Tuning a nanobody against a tail fiber assembly protein

The target is a tail fiber assembly protein from Enterobacteriaceae: MKIYYSPSNNAFYSDGISYPALPDDLIEISEARWQDALTKQAEGKVISPGPDGLPVLLDQVVDYTAENIATAQSEYDHATSVINALNEQIQDEDYDGTTEEAVKAELTAWSNYRKELRAYIKAGDGSQMLPSSQSSSGYQ

The starting binder is a 113-residue nanobody: QVQLQESGGGLVQPGGSLRLSCAASGTTFSKHFTGWYRQAPGKERELVASIDTSGYTDYAESVEGRFTISRDNVKNTLYLQMNSLKPEDTAMYYCRDLITQSWGQGTQVTVSS

The predicted pose of the binder on its target:
């Protein structure tokens, strides 16, 4: 059985099968190379045409962009909860053992962080670095 | 699968109003940033209005004070109330779930005298 690879179709063909149409770029490959490609694909590799037109096996590109957008949403909701709690302290004039100045400073820092997260989500480009948390107060 | 269906577009005279709706399935709008985008012929899509999970709204400068985004969490539906429409508001309008990055098919808004 002879095995062929088409770089344009990124597909394997066999001389034992009747096809309605064949591409014009078929390259004969060994059965060993064909079996290796199928094995590696089953393990999660991606088959792609190499520079010489023969199949190569690449690591699957893990797309972190959707995960970064989801993380930004989660951090946005967290920042909102913190901001709400700080605003309740201001409204109640009960600063939980700290000062109004300290609470207002923290509110500013969390509000700025949430603004950065909002801009990140609206841009929709999850390939960019996530905004840094500003949860720590300034110490000397 | 996320499905977003816009409606409410049409032809209107300058100064007129329209209300766009976007019904969603396969996602929960109350849990995500959602928004309206528009695309005029020959231009890129632009974010027009967005609403976050707590109801905080944000608008493009060109529509501030004229457009209002809102959400009905029971109906899982996003709205855009468009008042004082101008010819430059003519575009295809799309709703989007900014977290799943899903788009609707769009509804055409045309403002002409």
């Amino acid at each position: 059985m002879k095995i062929y690879y088409s770089p344009s179709n990124n597909a394997f063909y066999s001389d034992g099968i009747s096809y309605p149409a064949l591409p014009d770029d078929l390259i004969e490959i060994s059965e060993a190379r064909w079996q290796d490609a199928l094995t590696k694909q089953a393990e999660g590799k991606v088959i792609s045409p190499g520079p010489d037109g023969l199949p190569v096996l690449l690591d699957q590109v893990v797309d972190y962009t959707a995960e970064n957008i989801a993380t930004a949403q989660s951090e946005y909701d967290h920042a909102t909860s913190v901001i709400n709690a700080l605003n309740e302290q201001i409204q109640d004039e009960d600063y939980d053992g700290t000062t109004e100045e300290a609470v207002k400073a923290e509110l500013t820092a969390w509000s700025n962080y949430r603004k950065e997260l909002r801009a990140y989500i609206k841009a929709g480009d999850g390939s960019q670095m996530l905004p840094s948390s500003q949860s720590s107060s300034g110490y000397q | 699968q996320v499905q977003l269906q816009e409606s409410g577009g049409g032809l209107v005279q300058p100064g007129g109003s329209l209300r766009l709706s976007c019904a969603a399935s396969g996602t929960t709008f109350s849990k995500h940033f959602t928004g309206w985008y528009r695309q005029a012929p020959g231009k890129e899509r632009e974010l027009v209005a967005s609403i976050d999970t707590s109801g905080y709204t944000d608008y493009a400068e060109s529509v501030e004070g004229r457009f209002t985004i809102s959400r009905d969490n029971v109906k899982n539906t996003l709205y855009l109330q468009m008042n004082s429409l101008k010819p430059e508001d003519t575009a295809m309008y799309y709703c989007r779930d900014l977290i799943t990055q899903s788009w609707g098919q769009g509804t055409q808004v045309t403002v002409s005298s």

The site is mostly helical. On the target, I69, Q73, Y76 and D77 lie along one stretch, and R118, I121 and K122 along another, followed by G124 in a loop. The nanobody meets them with its three binding loops, CDR1 to CDR3, and its framework residue L47. Numbering runs sequentially along each chain, not by an antibody scheme.

Each candidate carries substitutions in the binder and is compared with the parent, the best design so far. All structures and binding effects here are computed, and only experiments could confirm them.

1. Could K31L, T53N and I99R together weaken the interaction? Prediction: yes, severely. In the parent, K31 in CDR1 grazes target Q73, T53 in CDR2 hydrogen-bonds to target D77, and I99 in CDR3 rests against target I69, Q73 and I121. The candidate has no reliable bound structure. Putting a charged arginine between isoleucines is a plausible problem, but the three effects cannot be separated.

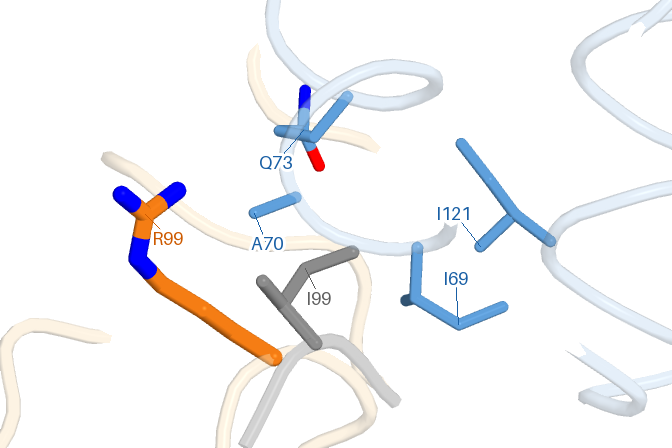
I99R is overlaid on the parent's pose, with the old side chain gray, the new one orange and target I69, A70, Q73 and I121 blue. Only one of the repeated predictions is pictured each time, with dashes for its possible hydrogen bonds; the text follows the consensus of the predictions, so the two can differ.

2. Do Y56M, D58S and L98P cost us any binding? Prediction: yes, a great deal. In CDR2, the parent's Y56 lies against target R118 and its D58 forms a salt bridge with target K122. Its L98, in CDR3, contacts target I121 and K122. The candidate cannot be placed with confidence, and the lost ring, lost charge or rigid proline could each contribute.

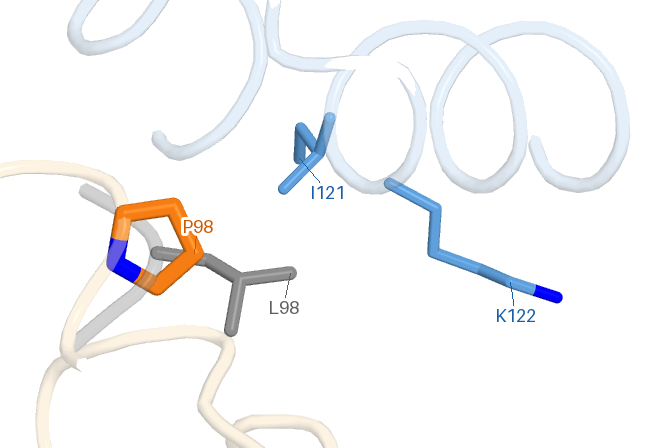
L98P is overlaid on the parent's pose beside target I121 and K122.

3. Would D52G strengthen the binder's grip? Prediction: no, it weakens it sharply. The parent's D52, in CDR2, sits against target Y76 and hydrogen-bonds to it. Glycine has no side chain for either job, and perhaps nothing in this version of the loop compensates, though there is no dependable pose to check.

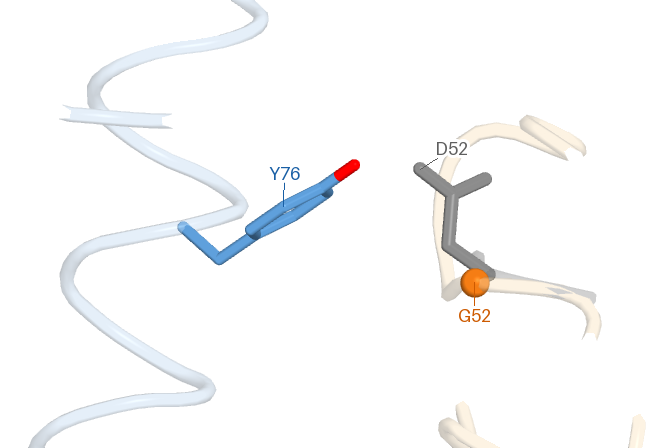
D52G is overlaid on the parent's pose beside target Y76.

4. Would the nanobody bind better or worse after F33H? Prediction: much worse. The binder's F33, in CDR1, nestles among target Q73, Y76, R118 and I121, with a backbone hydrogen bond to that glutamine. Histidine yields no convincing complex, suggesting that a smaller, more polar ring suits this spot poorly.

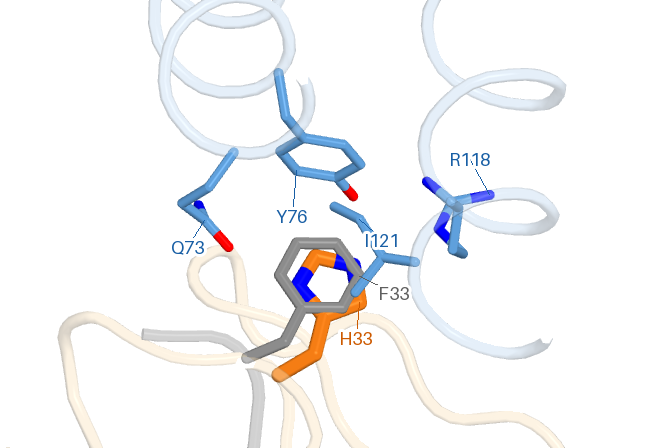
F33H is shown with target Q73, Y76, R118 and I121.

5. Should we expect D52L to boost binding? Prediction: no, expect a steep decline. Leucine is close to aspartate in size, but its side chain cannot hydrogen-bond to target Y76. The bound arrangement becomes uncertain, so bulk alone seems a poor replacement for the binder's D52.

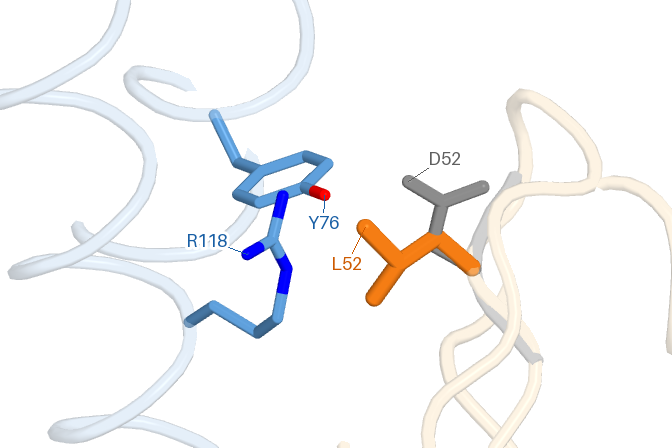
D52L is overlaid on the parent's pose near target Y76 and R118.

6. Would passing over L98M mean missing a better binder? Prediction: yes, it binds better. Methionine at this CDR3 position contacts target I121 and K122, just as leucine does, so the contacts alone do not explain the gain. Its longer, flexible chain may fit that surface more comfortably. L98M is carried forward.

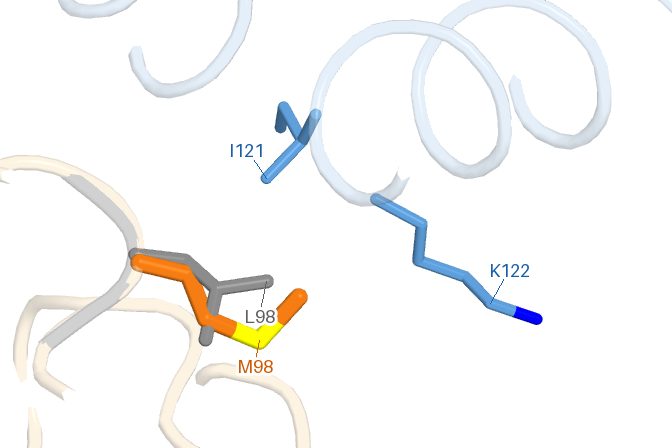
L98M is shown with target I121 and K122.

7. Could D52L weaken the interaction now that the parent carries M98? Prediction: yes, by a wide margin. The substitution again removes the group that hydrogen-bonds to target Y76, and again no trustworthy pose emerges. The change in CDR3 apparently does not offset this loss in CDR2.

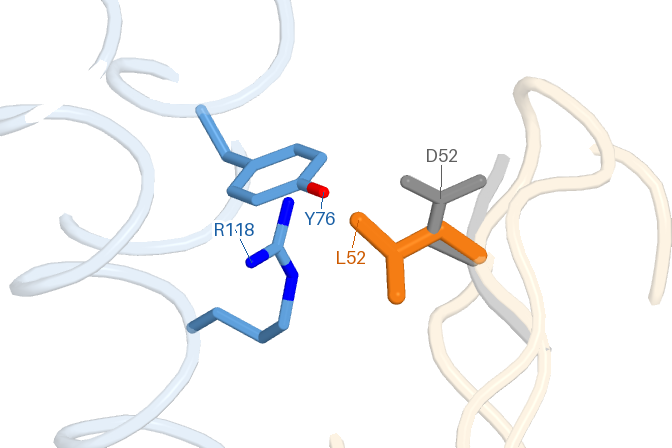
D52L is overlaid on the current parent's pose near target Y76 and R118.

8. Does Q101N cost us anything in binding? Prediction: yes, the loss is large. The parent's Q101, in CDR3, hydrogen-bonds to the backbone of target G124. Asparagine offers the same amide on a chain one carbon shorter. It may simply fall short, although the candidate's placement is too uncertain to tell.

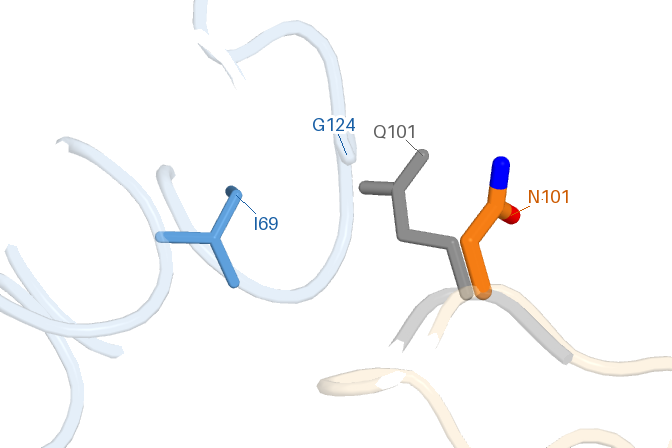
Q101N is shown with target I69 and G124.

9. Would M98I tighten the grip on the target? Prediction: no, it loosens it. The parent's M98 lies against target I121 and K122, while the isoleucine version has no well-defined pose. Leucine, methionine and isoleucine are all hydrophobic, so shape probably matters here, with the unbranched chain fitting best.

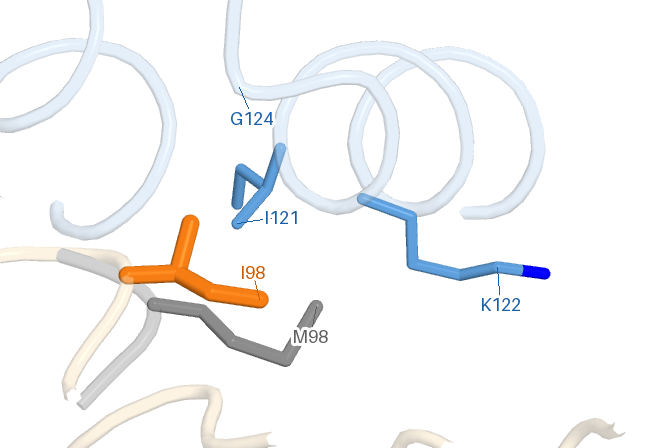
M98I is shown with target I121, K122 and G124.

10. Would the M98 parent bind better or worse after D52G? Prediction: far worse. As in candidate 3, the side chain that touches and hydrogen-bonds to target Y76 is gone, and the complex cannot be modelled reliably. This version of CDR2 still appears to depend on its aspartate.

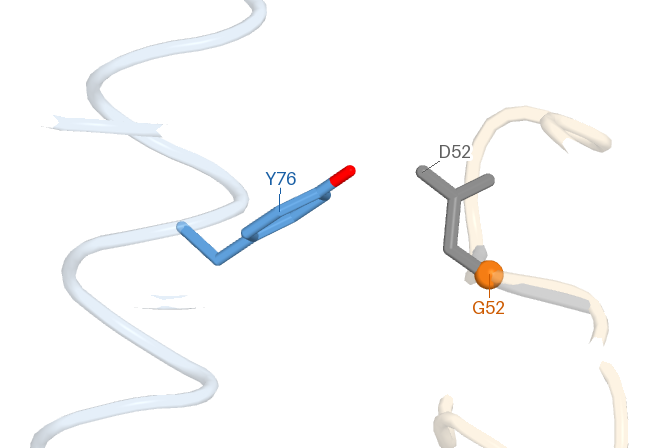
D52G is overlaid on the current parent's pose beside target Y76.

11. Would dropping T53Y from the panel mean missing a better binder? Prediction: no, binding falls steeply. The binder's small T53 hydrogen-bonds to target D77. Tyrosine also has a hydroxyl, but holds it much farther out on a bulky ring. Crowding against the helix is a reasonable guess, with no firm pose to confirm it.

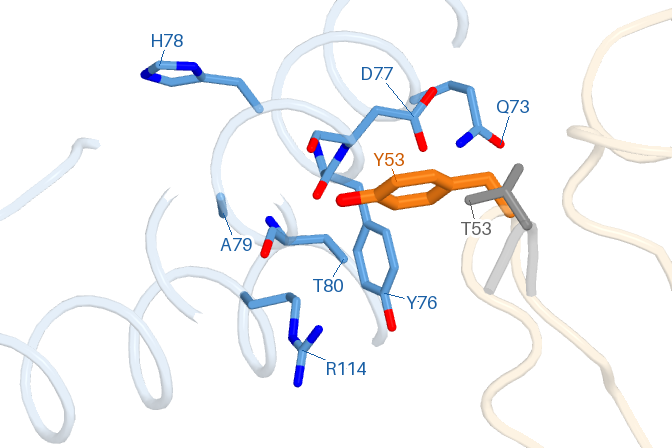
T53Y is overlaid on the parent's pose among target residues including Q73, Y76, D77 and T80.

12. Could S50M weaken the interaction? Prediction: unlikely; it should strengthen it. The parent's S50, in CDR2, only brushes target K122, whereas methionine settles against it. Lysine has a long hydrocarbon stem beneath its charge, and covering that stem may account for the gain. S50M joins L98M in the parent.

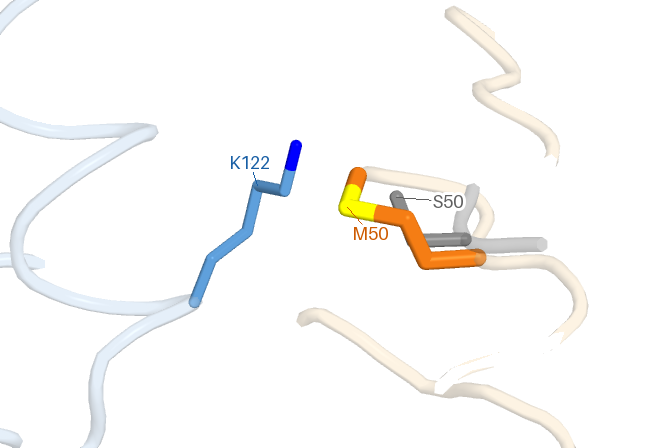
S50M is shown with target K122.

13. Does F33Y carry a cost in binding? Prediction: yes, a heavy one. Tyrosine adds just a hydroxyl to the ring that sits among target Q73, Y76, R118 and I121, yet no credible complex results. Taken with F33H, this suggests a snug site that prefers a nonpolar ring.

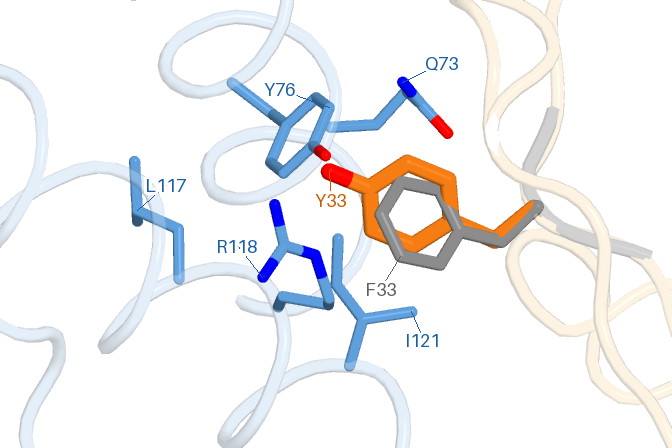
F33Y is overlaid on the parent's pose among target Q73, Y76, L117, R118 and I121.

14. Would D52G, T53S and Y56T together strengthen the grip? Prediction: no, binding stays roughly where it is. The binder's G52 gives up the contact with target Y76, its T56 only skims target Y76 and R118, and its F33 no longer rests on target Q73. In exchange, binder S53 hydrogen-bonds to target Q73 as well as D77, binder K31 gains a backbone hydrogen bond with target Q73, and binder S54 touches and hydrogen-bonds to target Y76. That handover to S54 may be why glycine is tolerated here. The parent is unchanged.

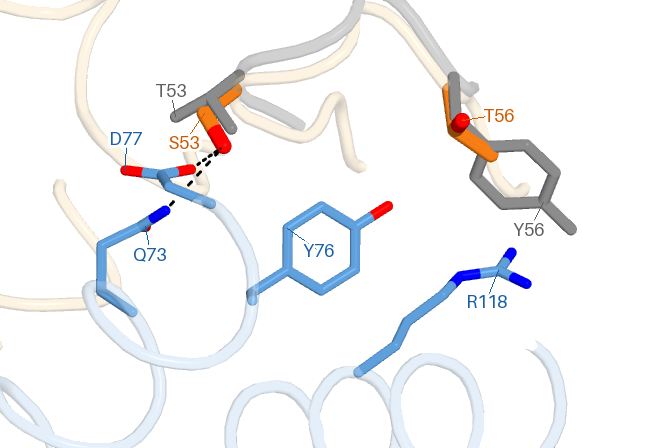
T53S and Y56T are shown with target Q73, Y76, D77 and R118.

15. Would binding be better or worse after D58N? Prediction: much worse. Asparagine keeps the approximate shape of the binder's D58 but lacks the charge behind its salt bridge to target K122. The candidate has no reliable placement, and the missing charge is the likeliest cause.

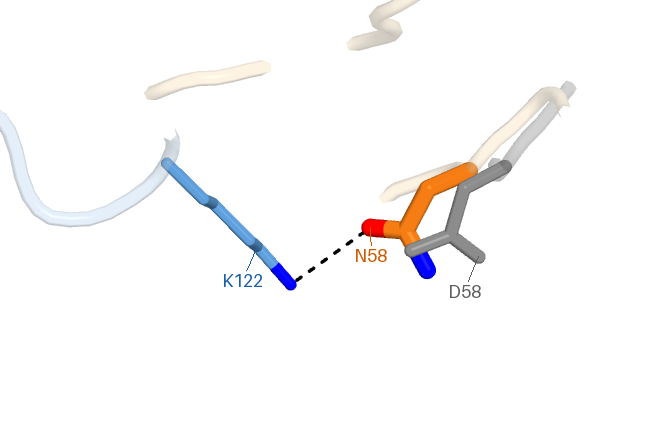
D58N is shown with target K122.

16. Should we expect Y56G to boost binding? Prediction: yes, a boost is likely. Removing the ring leaves binder position 56 scarcely in contact with target R118, but its neighbours gain. Binder D52 forms a salt bridge with that arginine, while binder T53 and S54 add hydrogen bonds to target Q73 and Y76, respectively. Glycine may let CDR2 settle differently against the helices. Y56G is carried forward.

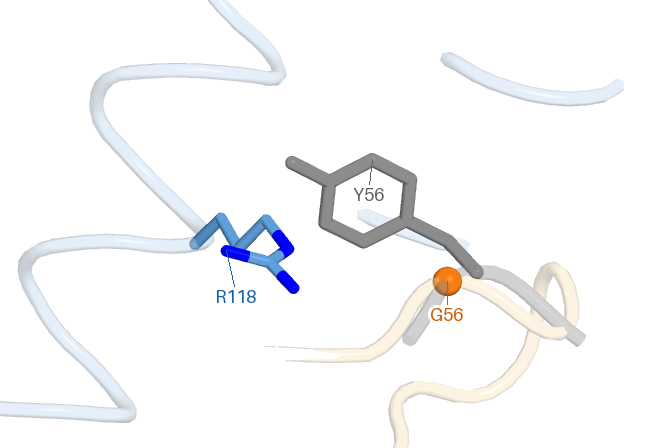
Y56G is shown with target R118.

17. Would skipping S54D mean missing a better binder? Prediction: no, binding declines. The parent's S54 hydrogen-bonds to target Y76, T80 and R114 and leans on the tyrosine. Aspartate keeps the bond to target T80 and makes a salt bridge with target R114, but lets go of the tyrosine. Binder D52 also stops packing against target Y76, and binder T53 loses its bond to target Q73. These losses seem to outweigh the new charge pair.

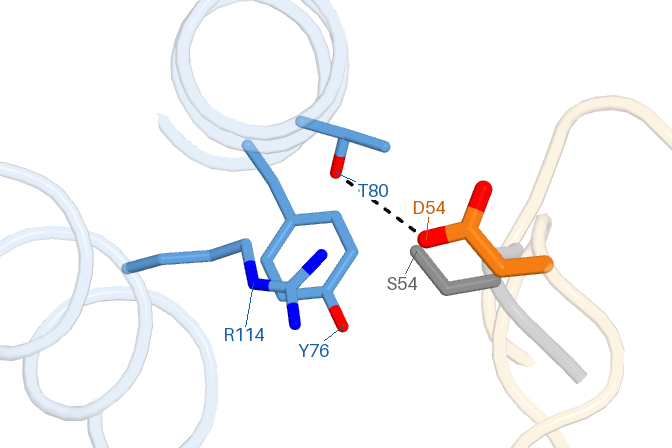
S54D is shown with target Y76, T80 and R114.

18. Could D52G, S54D and G56Y together weaken the interaction? Prediction: unlikely; they should strengthen it. Binder position 52 gives up its contacts with target Y76 and R118. Binder D54 lacks serine's bond to target T80, but keeps the packing and hydrogen bond with target Y76 and forms a salt bridge with target R114. The restored Y56 lies against target R118, while binder M50 and D58 lose contacts they make with that arginine in the parent, and binder F33 stops packing against target Q73. Removing the nearby negative charge at 52 may help D54 fit, but the gain belongs to the combination, which is kept.

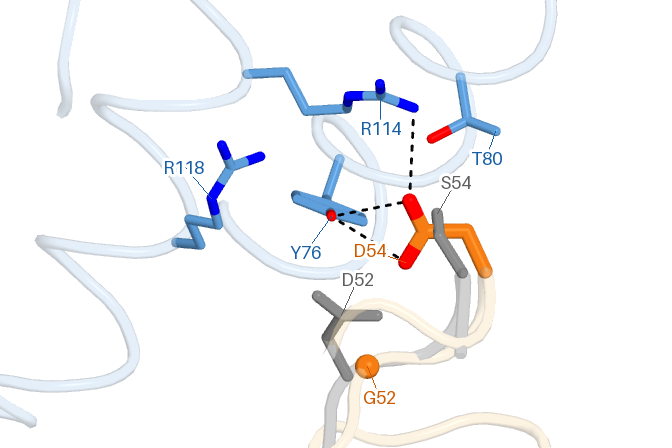
S54D and D52G are shown with target Y76, T80, R114 and R118.

The best design overall is candidate 18, which is predicted to bind far better than the start and differs from it by S50M, D52G, S54D and L98M: QVQLQESGGGLVQPGGSLRLSCAASGTTFSKHFTGWYRQAPGKERELVAMIGTDGYTDYAESVEGRFTISRDNVKNTLYLQMNSLKPEDTAMYYCRDMITQSWGQGTQVTVSS

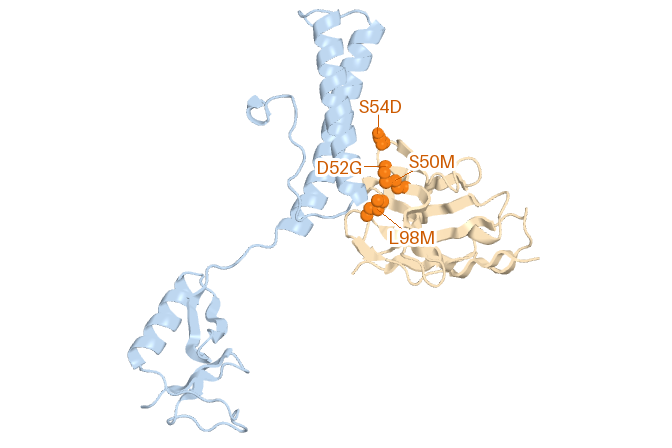
The final complex shows the target in pale blue and the binder in pale orange, with side chains that differ from the start as orange spheres.

What does this target want from a binder? The predictions favor hydrophobic side chains around target I121, supplied by the binder's F33, M98 and I99. Phenylalanine does much better than histidine or tyrosine at 33, and methionine beats both branched alternatives at 98. At binder position 101, they favor glutamine, which reaches the backbone of target G124, over the shorter asparagine.

Around the target's basic residues, the predictions favor both packing and opposite charge. Target K122 is met by binder L47, M50 and D58, target R118 by binder F33 and Y56, and target R114 by binder D54. A small hydroxyl side chain at binder position 53 suits target Q73 and D77, and target Y76 appears to need a hydrogen-bonding partner at binder position 52 or 54.

The predictions argue against neutralizing binder D58, putting a bulky ring at 53, or removing D52 with nothing to take over its role. They also favor treating binder positions 52, 54 and 56 as a unit, since substitutions that lower predicted binding alone can raise it together.